The binder covers a largely helical surface of an Lrp/AsnC family transcriptional regulator from Phenylobacterium aquaticum, formed by a stretch near the C-terminus and a shorter one near the N-terminus. All structures and binding effects described here are computed, and none is measured.

Target sequence: MDETVEIRKIARLTAEYMISMVGLLTQSTGMDPTDILILNAVAAANVAHLLEDPEKVGVYWSKGMTIPFEARRPITSLAISESLGLPRETCRRRIKGLVAAGLLERMPGGLMAVQERADPVLMATTYAANAQLFRKLVRKLRKHGVEV

Starting binder, an 87-residue minibinder: ETLLELYKRLKKKAKKELKRLRDNGDDDDDIEDVFNKIAYEMVLKLGQHDGFDEEFLFELVKALANADVDDPDDFFDSVESIVRRYS

Structure prediction before any mutation:
């Protein structure tokens, strides 16, 4: 398959997955997409060090759907702003609202995502739905001749 | 509204919507998107009904993860079995 054609197929099919996930999250939470993005960026950063070691991650996830709070590392608002390419002031204002809403927690070293304490049913259900949408993406990529 | 009454109401709504899409000749991909949304919403609402129950939620999430648009009755039967055990 022509590499240019493959790149376009990947771009379009992964965009369908991304749009589906954003729609699912906005509909289920009522949150603004920018706030969802910041919340998920903090959550991902909090466990990024654990994902470097698949054995370590497996130990935590076998104990439940949630990695223990003690194993996570906080992330600074500046790092989130740089990661997402958002203006520092915009990111700071959004984070303040997320902290007030009980979705982020401030601590020494930065921010922790705490949505799973606020709504564990929503989080667990969303993880399962994400897995289904990702599997659909893989099937469609294979149907269009993209090796995955 | 009891858990079982909620399940029956959501199942009835889900089957009606899926039948409508198939009778209209909608694309299989669109039907799968609707089924996935229906299954997600059903599991979410059932899991929230009586607050957080970890074992109940785990069973529902496992059913959702295995849901297949080509056999929607298998999904509904699995969810019904779970609901009756926890009712």
């Amino acid at each position: 398959m022509d590499e240019t054609v493959e790149i376009r197929k990947i771009a379009r099919l992964t965009a369908e997955y991304m749009i589906s996930m954003v729609g699912l999250l906005t509909q289920s939470t009522g949150m603004d997409p920018t706030d969802i993005l910041i919340l998920n960026a903090v959550a991902a950063a909090n466990v990024a060090h654990l994902l470097e070691d698949p054995e370590k991650v497996g130990v935590y996830w076998s104990k439940g759907m949630t990695i223990p709070f003690e194993a996570r590392r906080p992330i600074t608002s500046l790092a989130i702003s740089e990661s997402l390419g958002l203006p520092r002031e915009t990111c700071r204002r959004r984070i303040k609202g997320l902290v007030a809403a009980g979705l982020l927690e401030r601590m020494p070293g930065g921010l922790m995502a705490v949505q799973e304490r606020a709504d564990p049913v929503l989080m667990a259900t969303t993880y399962a739905a994400n897995a289904q949408l990702f599997r659909k993406l893989v099937r469609k990529l294979r149907k269009h001749g993209v090796e995955v | 509204e009891t858990l079982l009454e909620l399940y029956k109401r959501l199942k009835k709504k889900a089957k009606k919507e899926l039948k409508r899409l198939r009778d209209n000749g909608d694309d299989d991909d669109d039907i799968e998107d609707v089924f996935n949304k229906i299954a997600y919403e059903m599991v979410l609402k059932l899991g929230q009904h009586d607050g957080f129950d970890e074992e109940f939620l785990f069973e529902l999430v496992k059913a959702l993860a295995n849901a297949d648009v080509d056999d929607p009755d298998d999904f509904f039967d699995s969810v019904e079995s779970i609901v009756r055990r926890y009712s």

On the target, the surface runs from Asp119 through a mostly nonpolar strip, Pro120 to Ala129, and on to Gln132 and the basic residues Arg135, Lys136 and Arg139. Leu24, Gln27 and Ser28 lie alongside. The binder meets it with its second and third helices and nearby loops. Each mutant is made from, and compared with, the running best, which at first is the starting binder.

## Mutant 1: E32M

It seems from the prediction that E32M, when placed in the running best, is unfavorable to binding. Glu32, on the binder's second helix, rests against the target's Lys136 and forms a salt bridge with Arg139. Methionine touches both but carries no charge, and the binder's Asp29 also loses its bridge to Lys136. Although the binder's Asp70 picks up Arg139, this basic patch probably prefers an acid at position 32.

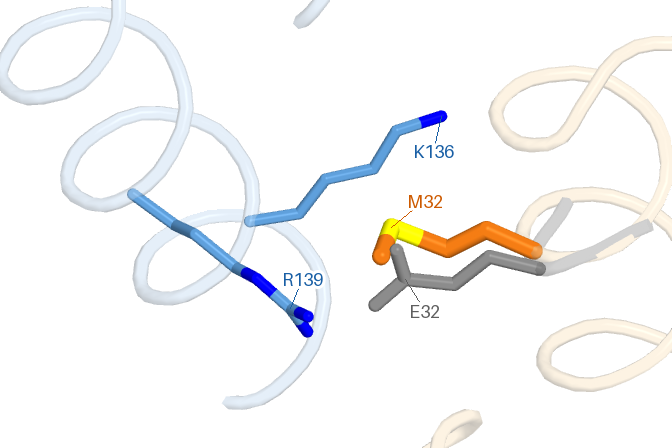
E32M beside the target's Lys136 and Arg139, with the old side chain in gray, the new one in orange and target residues in blue. Throughout, dashed lines are the polar contacts of just the one model drawn; the description keeps to bonds found in a majority of the models.

## Mutant 2: Y40R

According to the structural model, Y40R decreases binding to the target. Tyr40, on the second helix, lies against the target's Leu24, Ser28, Thr125, Thr126 and Ala129, and hydrogen-bonds to Ser28 and Thr126. Arginine keeps only the contact with Leu24. A flexible, charged chain is likely a poor substitute for a ring that fills an uncharged site and presents a hydroxyl to its polar groups.

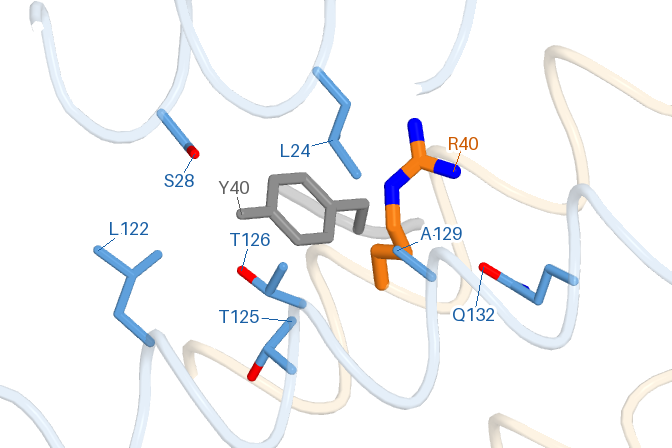
Y40R among target residues including Leu24, Ser28, Thr125, Thr126 and Ala129.

## Mutant 3: L44F

L44F yields a binder that is predicted to grip the target less firmly than the running best. Leu44, one helical turn beyond Tyr40, nestles against the target's Val121, Leu122 and Thr125. Phenylalanine reaches the same residues, but Tyr40 loses its hydrogen bond to the target's Ser28. The larger ring may disturb its neighbor while finding no new partner of its own.

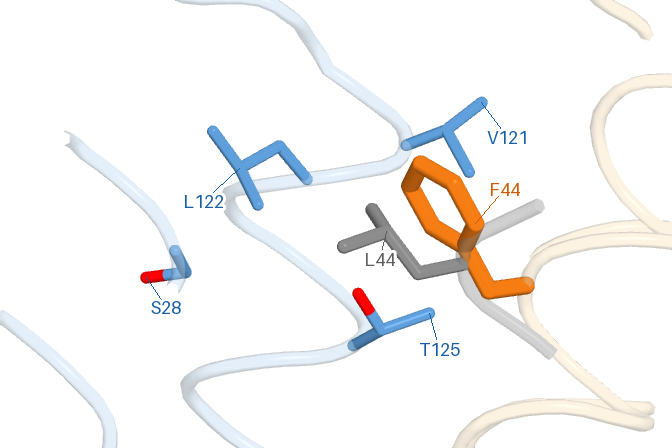
L44F with the target's Ser28, Val121, Leu122 and Thr125.

## Mutant 4: V61S

With V61S in place, the binder appears in the model to match the running best. Val61, on the third helix, contacts the target's Ala124, whereas serine only grazes Ala124, Thr125 and Ala128. The valine contact may be worth little, or gains elsewhere, such as a hydrogen bond from the binder's Gln48 to the target's Asp119, may offset its loss. The edit is not kept.

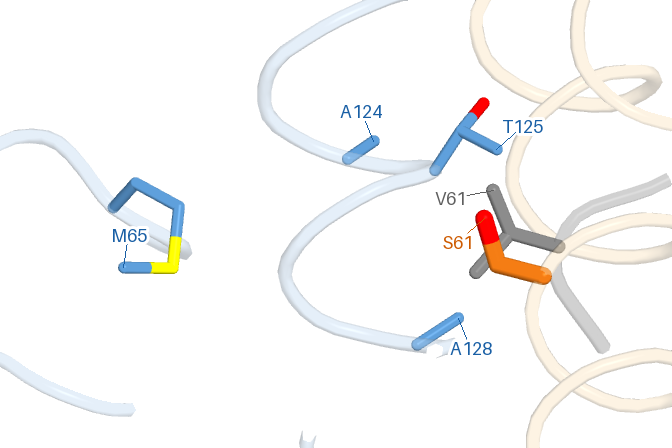
V61S near the target's Met65, Ala124, Thr125 and Ala128.

## Mutant 5: F52I

It seems that F52I is inconsequential for predicted binding. Phe52 sits in the loop between the binder's second and third helices and leans on the target's Pro120. Isoleucine makes no lasting contact with the target, which suggests that this peripheral interaction is dispensable. The starting binder remains the running best.

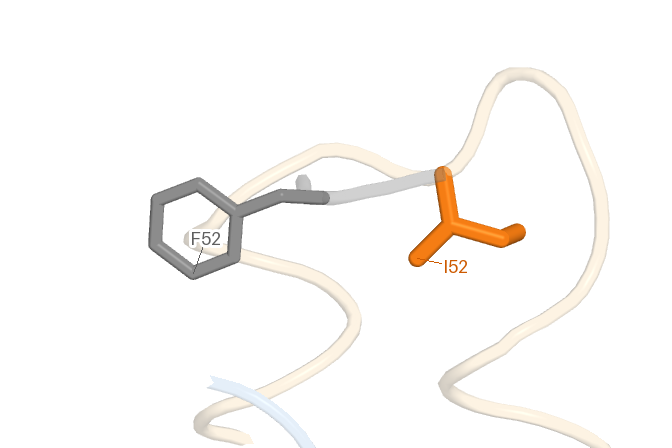
F52I, with the old binder superimposed on the new pose and no target residue near enough to draw.

## Mutant 6: Q48L

According to the structural model, Q48L decreases binding. Gln48, late in the second helix, touches the target's Val121. Leucine adds a contact with Ala124, but the binder shifts, and its Asp29 and Glu32 lose interactions with the target's Lys136. Extra nonpolar contact at one end of an interface can apparently come at the expense of the other end.

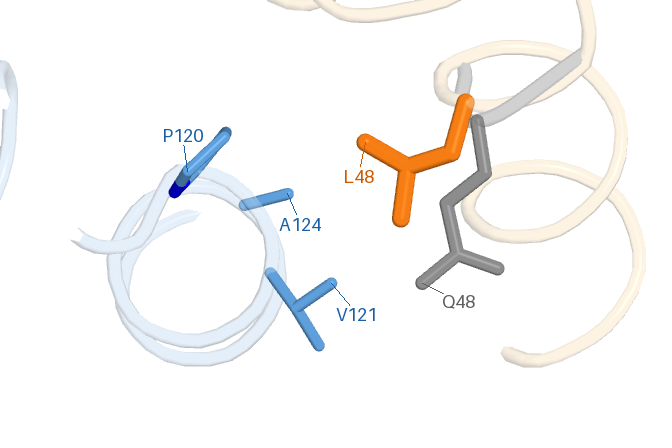
Q48L near the target's Pro120, Val121 and Ala124, with the old binder superimposed on the new pose.

## Mutant 7: Q48R

Q48R yields a binder expected to grip the target more firmly than the running best. Arginine preserves the contact that glutamine makes with the target's Val121 and adds a salt bridge to Asp119. Its long aliphatic stem suits the valine, and its charged tip offers the aspartate a partner that leucine cannot, which plausibly explains the gain. This mutant becomes the running best.

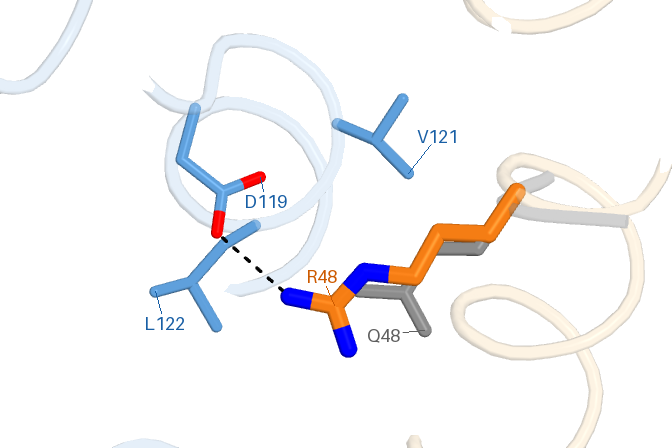
Q48R with the target's Asp119, Val121 and Leu122.

## Mutant 8: V61A/A65S/N66Y

With V61A/A65S/N66Y in place, the binder appears in the model to outbind the running best. All three positions are on the third helix. Ala61 only brushes the target's Ala124 and Ala128. Ser65 keeps the backbone hydrogen bond that Ala65 makes to the target's Arg135 in the running best, adds a side-chain bond to it and touches Ala128. Tyr66 lies against Arg135 and hydrogen-bonds to it, where Asn66 merely skims Gln132.

Elsewhere, the binder's Glu32 takes over from Asp29 in bridging to the target's Lys136, Asn36 bonds to the target's Gln132, and Phe58 meets the target's Met65. Closer engagement of Arg135 is a reasonable explanation, but no single edit can be credited. All three are carried forward.

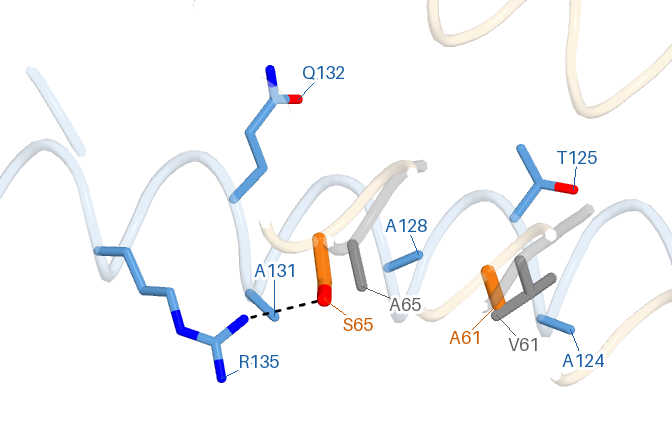
A65S and V61A facing target residues including Ala124, Ala128, Gln132 and Arg135.

## Mutant 9: L44I/F52M/L57K

It seems from the prediction that L44I/F52M/L57K is highly unfavorable to binding. In the running best, these binder residues cover the target's nonpolar strip: Leu44 meets Val121, Leu122 and Thr125, Phe52 meets Pro120, and Leu57, on the third helix, meets Val121 and Ala124. The mutant cannot be placed reliably on the target, so its contacts are unknown. A lysine charge in this greasy region is one suspect and the altered branching at position 44 another, but their effects cannot be separated.

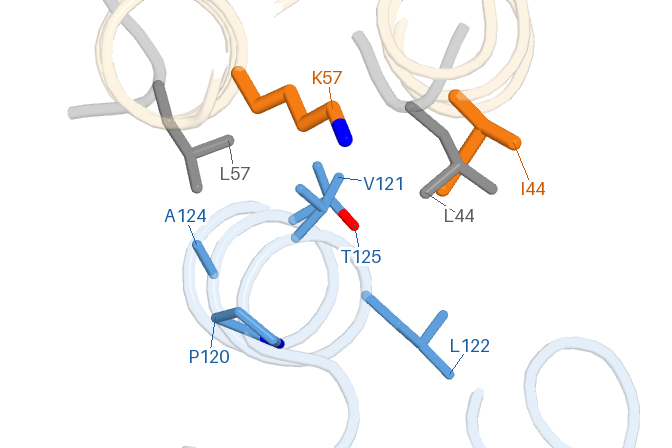
L44I and L57K with the target's Pro120, Val121, Leu122, Ala124 and Thr125.

## Mutant 10: R48Y/F52Y/A61M

According to the structural model, R48Y/F52Y/A61M leaves binding essentially unaffected. Tyr48 trades the salt bridge to the target's Asp119 for a hydrogen bond and still covers Val121. Tyr52 touches Pro120 as phenylalanine does. Met61 reaches the target's Met65, Ala124 and Ala128, while the binder's Ser65 loses Ala128. Position 48 may be served by more than one kind of partner for Asp119, although gains and losses could be canceling. These edits are not kept.

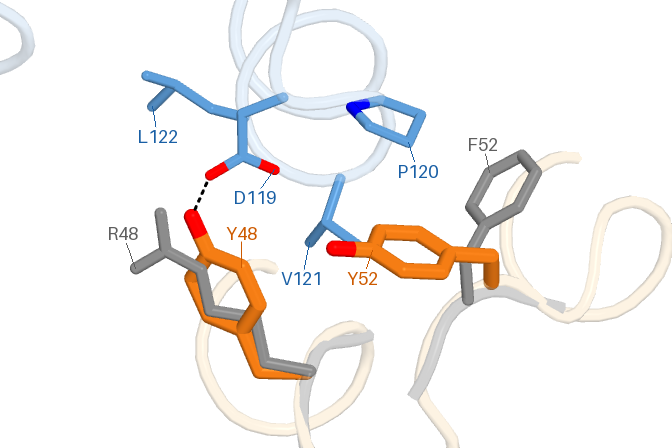
R48Y and F52Y beside the target's Asp119, Pro120, Val121 and Leu122.

## Mutant 11: Y66W

Y66W yields a binder predicted to grip the target about as firmly as the running best. Tryptophan still lies against the target's Arg135 but lacks tyrosine's hydrogen bond, and the binder's Asp68 loses its salt bridge to the target's Arg139. The tyrosine hydroxyl therefore seems inessential, perhaps because either ring can pair with an arginine side chain. Tyr66 stays.

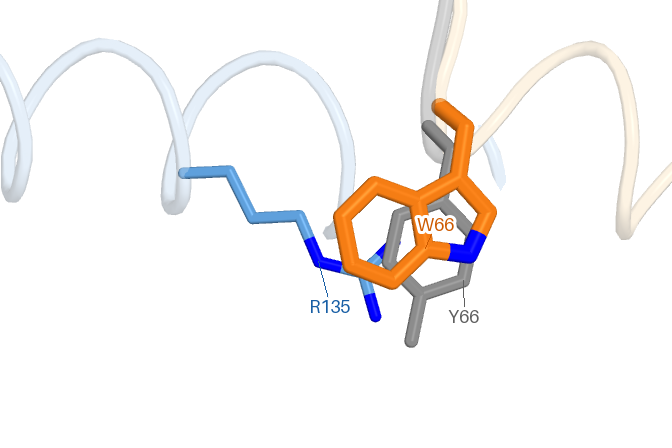
Y66W next to the target's Arg135.

## Mutant 12: A67L

With A67L in place, the binder appears in the model to fall far short of the running best. Ala67, in the loop after the third helix, hydrogen-bonds through its backbone to the target's Gln132. Leucine replaces that bond with simple contact, and the binder also loses the bridge from Asp68 to the target's Arg139 and the contact of Phe58 with the target's Met65. A small side chain is probably what lets this loop approach closely.

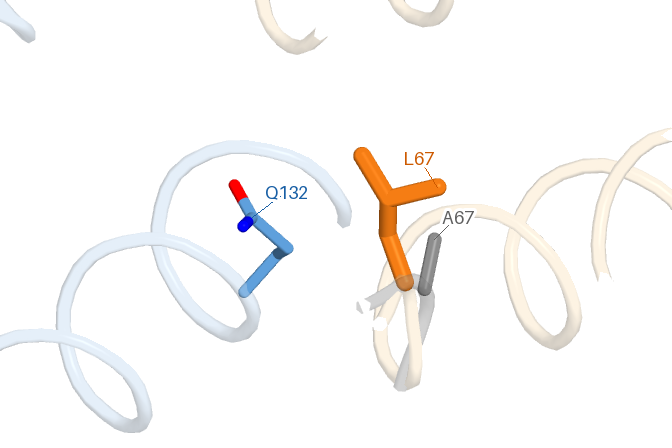
A67L next to the target's Gln132.

## Mutant 13: S65Y

It seems from the prediction that S65Y is unfavorable to binding. Tyrosine touches the target's Ala131 and Arg135 and still hydrogen-bonds to the arginine, but gives up serine's backbone bond to it and the contact with Ala128. The binder's Tyr66 loses Arg135 altogether, and Asp68 loses the target's Arg139. The large ring likely displaces its neighbors, and new contacts along the second helix do not compensate.

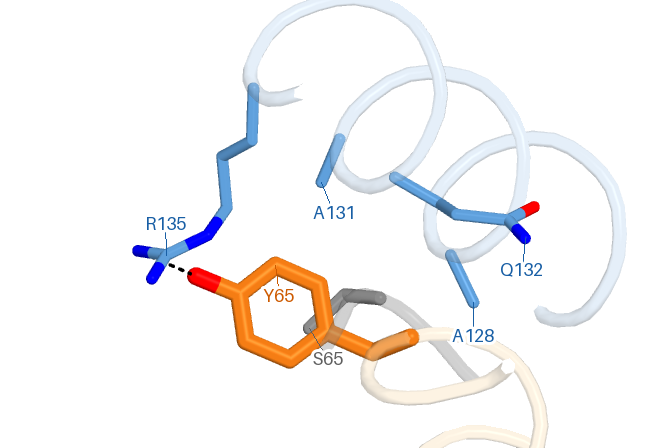
S65Y with the target's Ala128, Ala131, Gln132 and Arg135.

## Mutant 14: F58A

According to the structural model, F58A increases binding to the target. Phe58, on the third helix, touches the target's Met65, away from the main site, and alanine makes no lasting contact. Meanwhile, the binder's Tyr40 regains its hydrogen bond to the target's Ser28. Removing the ring may let the binder settle better, though the contacts explain the gain only in part. F58A joins the running best.

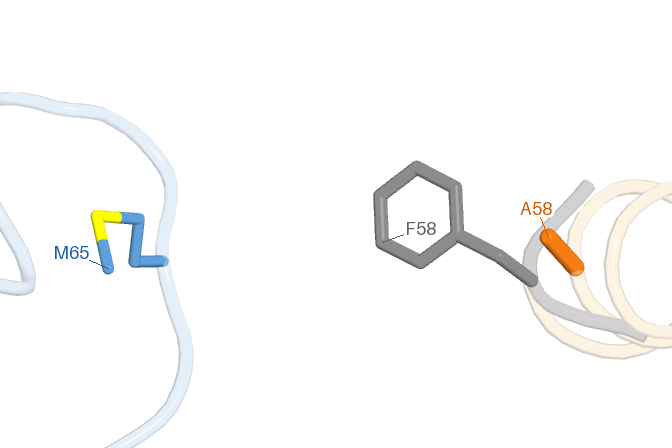
F58A near the target's Met65.

## Mutant 15: D71G

D71G yields a binder expected to grip the target less firmly than the running best. Neither aspartate nor glycine at this loop position has a persistent target contact. However, the binder's Ser65 and Tyr66 lose hydrogen bonds to the target's Arg135, and Ala67 loses its bond to Gln132, despite some new contacts elsewhere. Glycine may loosen the loop that holds these residues in place.

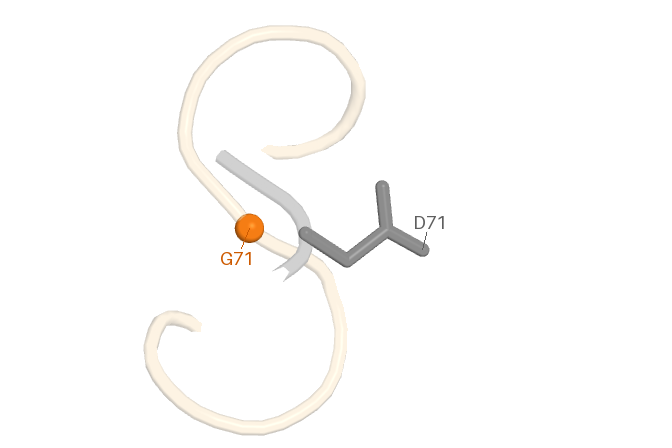
D71G, with no target residue near enough to draw.

## Mutant 16: Y7F

With Y7F in place, the binder appears in the model to match the running best. Position 7 is on the first helix, and neither residue engages the target. Removing a hydroxyl here leaves the interface unchanged, and the edit is not adopted.

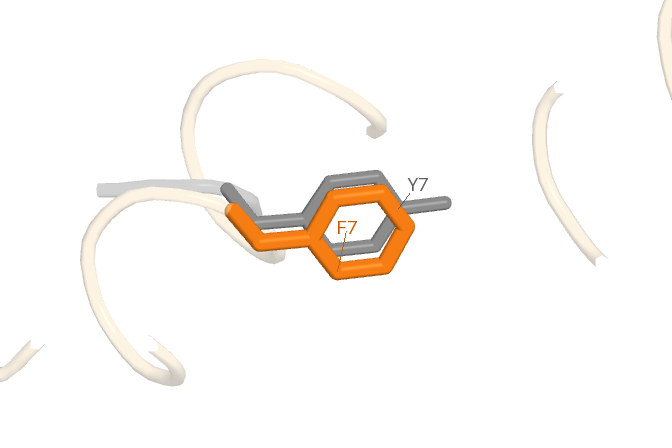
Y7F, which has no target residue close enough to show.

## Mutant 17: Y40Q

It seems that Y40Q, when placed in the running best, is unfavorable to predicted binding. Glutamine keeps the contact with the target's Ala129 and finds a hydrogen bond to Gln132, but abandons Leu24, Ser28, Thr125 and Thr126. The binder's Val43 also loses the target's Thr125. As with arginine, a flexible polar side chain apparently cannot reproduce the fit of tyrosine.

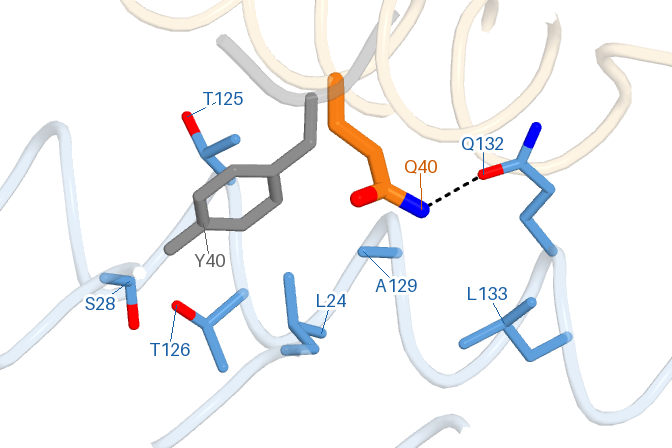
Y40Q among target residues including Leu24, Ser28, Thr126, Ala129 and Gln132.

## Mutant 18: D33N/Y40Q/L57I

According to the structural model, D33N/Y40Q/L57I decreases binding. Asn33, on the second helix, gains a hydrogen bond to the target's Lys136, where Asp33 has no stable partner in the running best. Gln40 again reaches only Ala129 and Gln132, and Ile57 holds the target's Val121 but not Ala124. Because Y40Q is predicted to weaken binding alone, it could account for the result, and the other edits evidently do not rescue it.

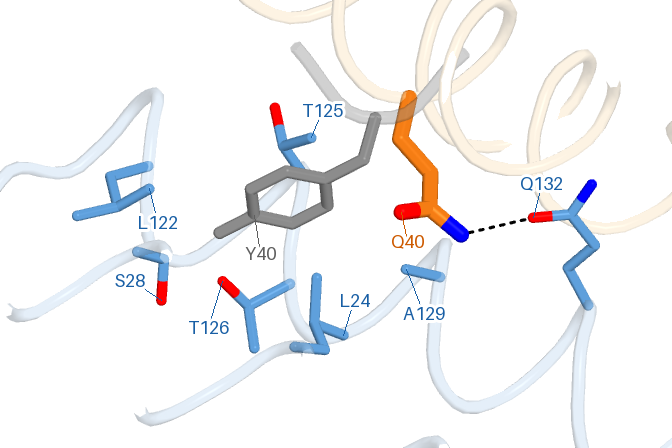
Y40Q in the combined mutant, with target residues including Leu24, Ser28, Ala129 and Gln132.

## Mutant 19: E32D/L57V/Y66R

E32D/L57V/Y66R yields a binder predicted to grip the target about as firmly as the running best. Asp32 preserves glutamate's contact and salt bridge with the target's Lys136, consistent with charge mattering more than length. Val57 keeps the target's Val121 but loses Ala124, and Arg66 only grazes Arg135. New contacts from the binder's Asp29 to the target's Lys140, and from Asn36 to the target's Leu133, may offset these losses. The edits are not kept.

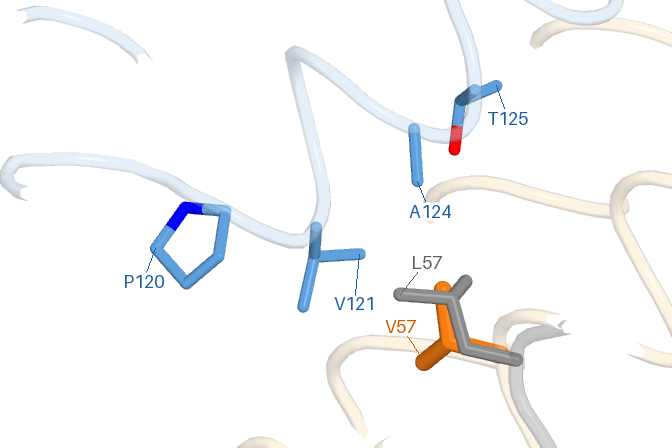
L57V with the target's Pro120, Val121, Ala124 and Thr125.

## The final binder

The best design overall is mutant 14, which carries Q48R/F58A/V61A/A65S/N66Y. It is predicted to bind far better than the starting binder, and its interface is modeled with confidence.

Final sequence: ETLLELYKRLKKKAKKELKRLRDNGDDDDDIEDVFNKIAYEMVLKLGRHDGFDEEFLAELAKALSYADVDDPDDFFDSVESIVRRYS

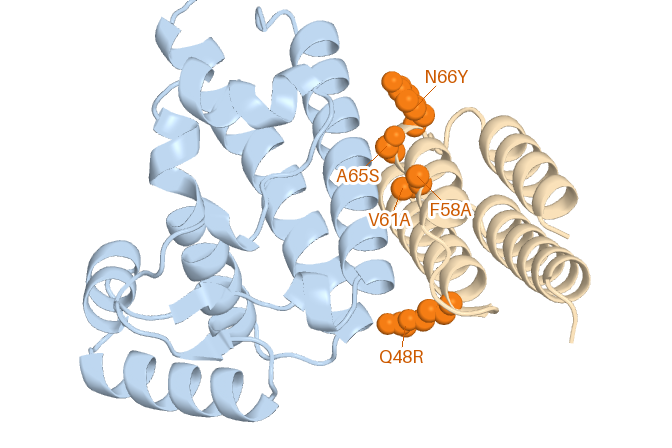
The whole final complex, with the target in pale blue, the binder in pale orange and side chains that differ from the start as orange spheres.

## What this target wants

The predictions favor a close-fitting, uncharged center. Tyrosine at binder position 40 spans the target's Leu24, Ser28, Thr125, Thr126 and Ala129, and neither arginine nor glutamine replaces it. Leucine at 44, supported by Val43, Leu57 and Leu64, covers the target's strip from Val121 to Ala129.

At the edges, they favor complementary polar groups. Binder position 48 does well with arginine, which reaches the target's Asp119 while covering Val121, and position 32 with an acid facing the target's Lys136. Small residues at binder positions 65 and 67, serine and alanine, allow hydrogen bonds to the target's Arg135 and Gln132. The final binder also pairs Asn36 with the target's Gln132, Lys37 with Gln27 and Asp68 with Arg139, though these binder positions are not varied. Alanine is preferred to phenylalanine at 58, while positions 7, 52, 61 and 66 tolerate some variety.

The predictions argue against bulkier residues at 44, 65 and 67, methionine at 32, leucine at 48 and glycine at 71. Lysine at 57 also deserves caution, although it is tested only alongside other edits.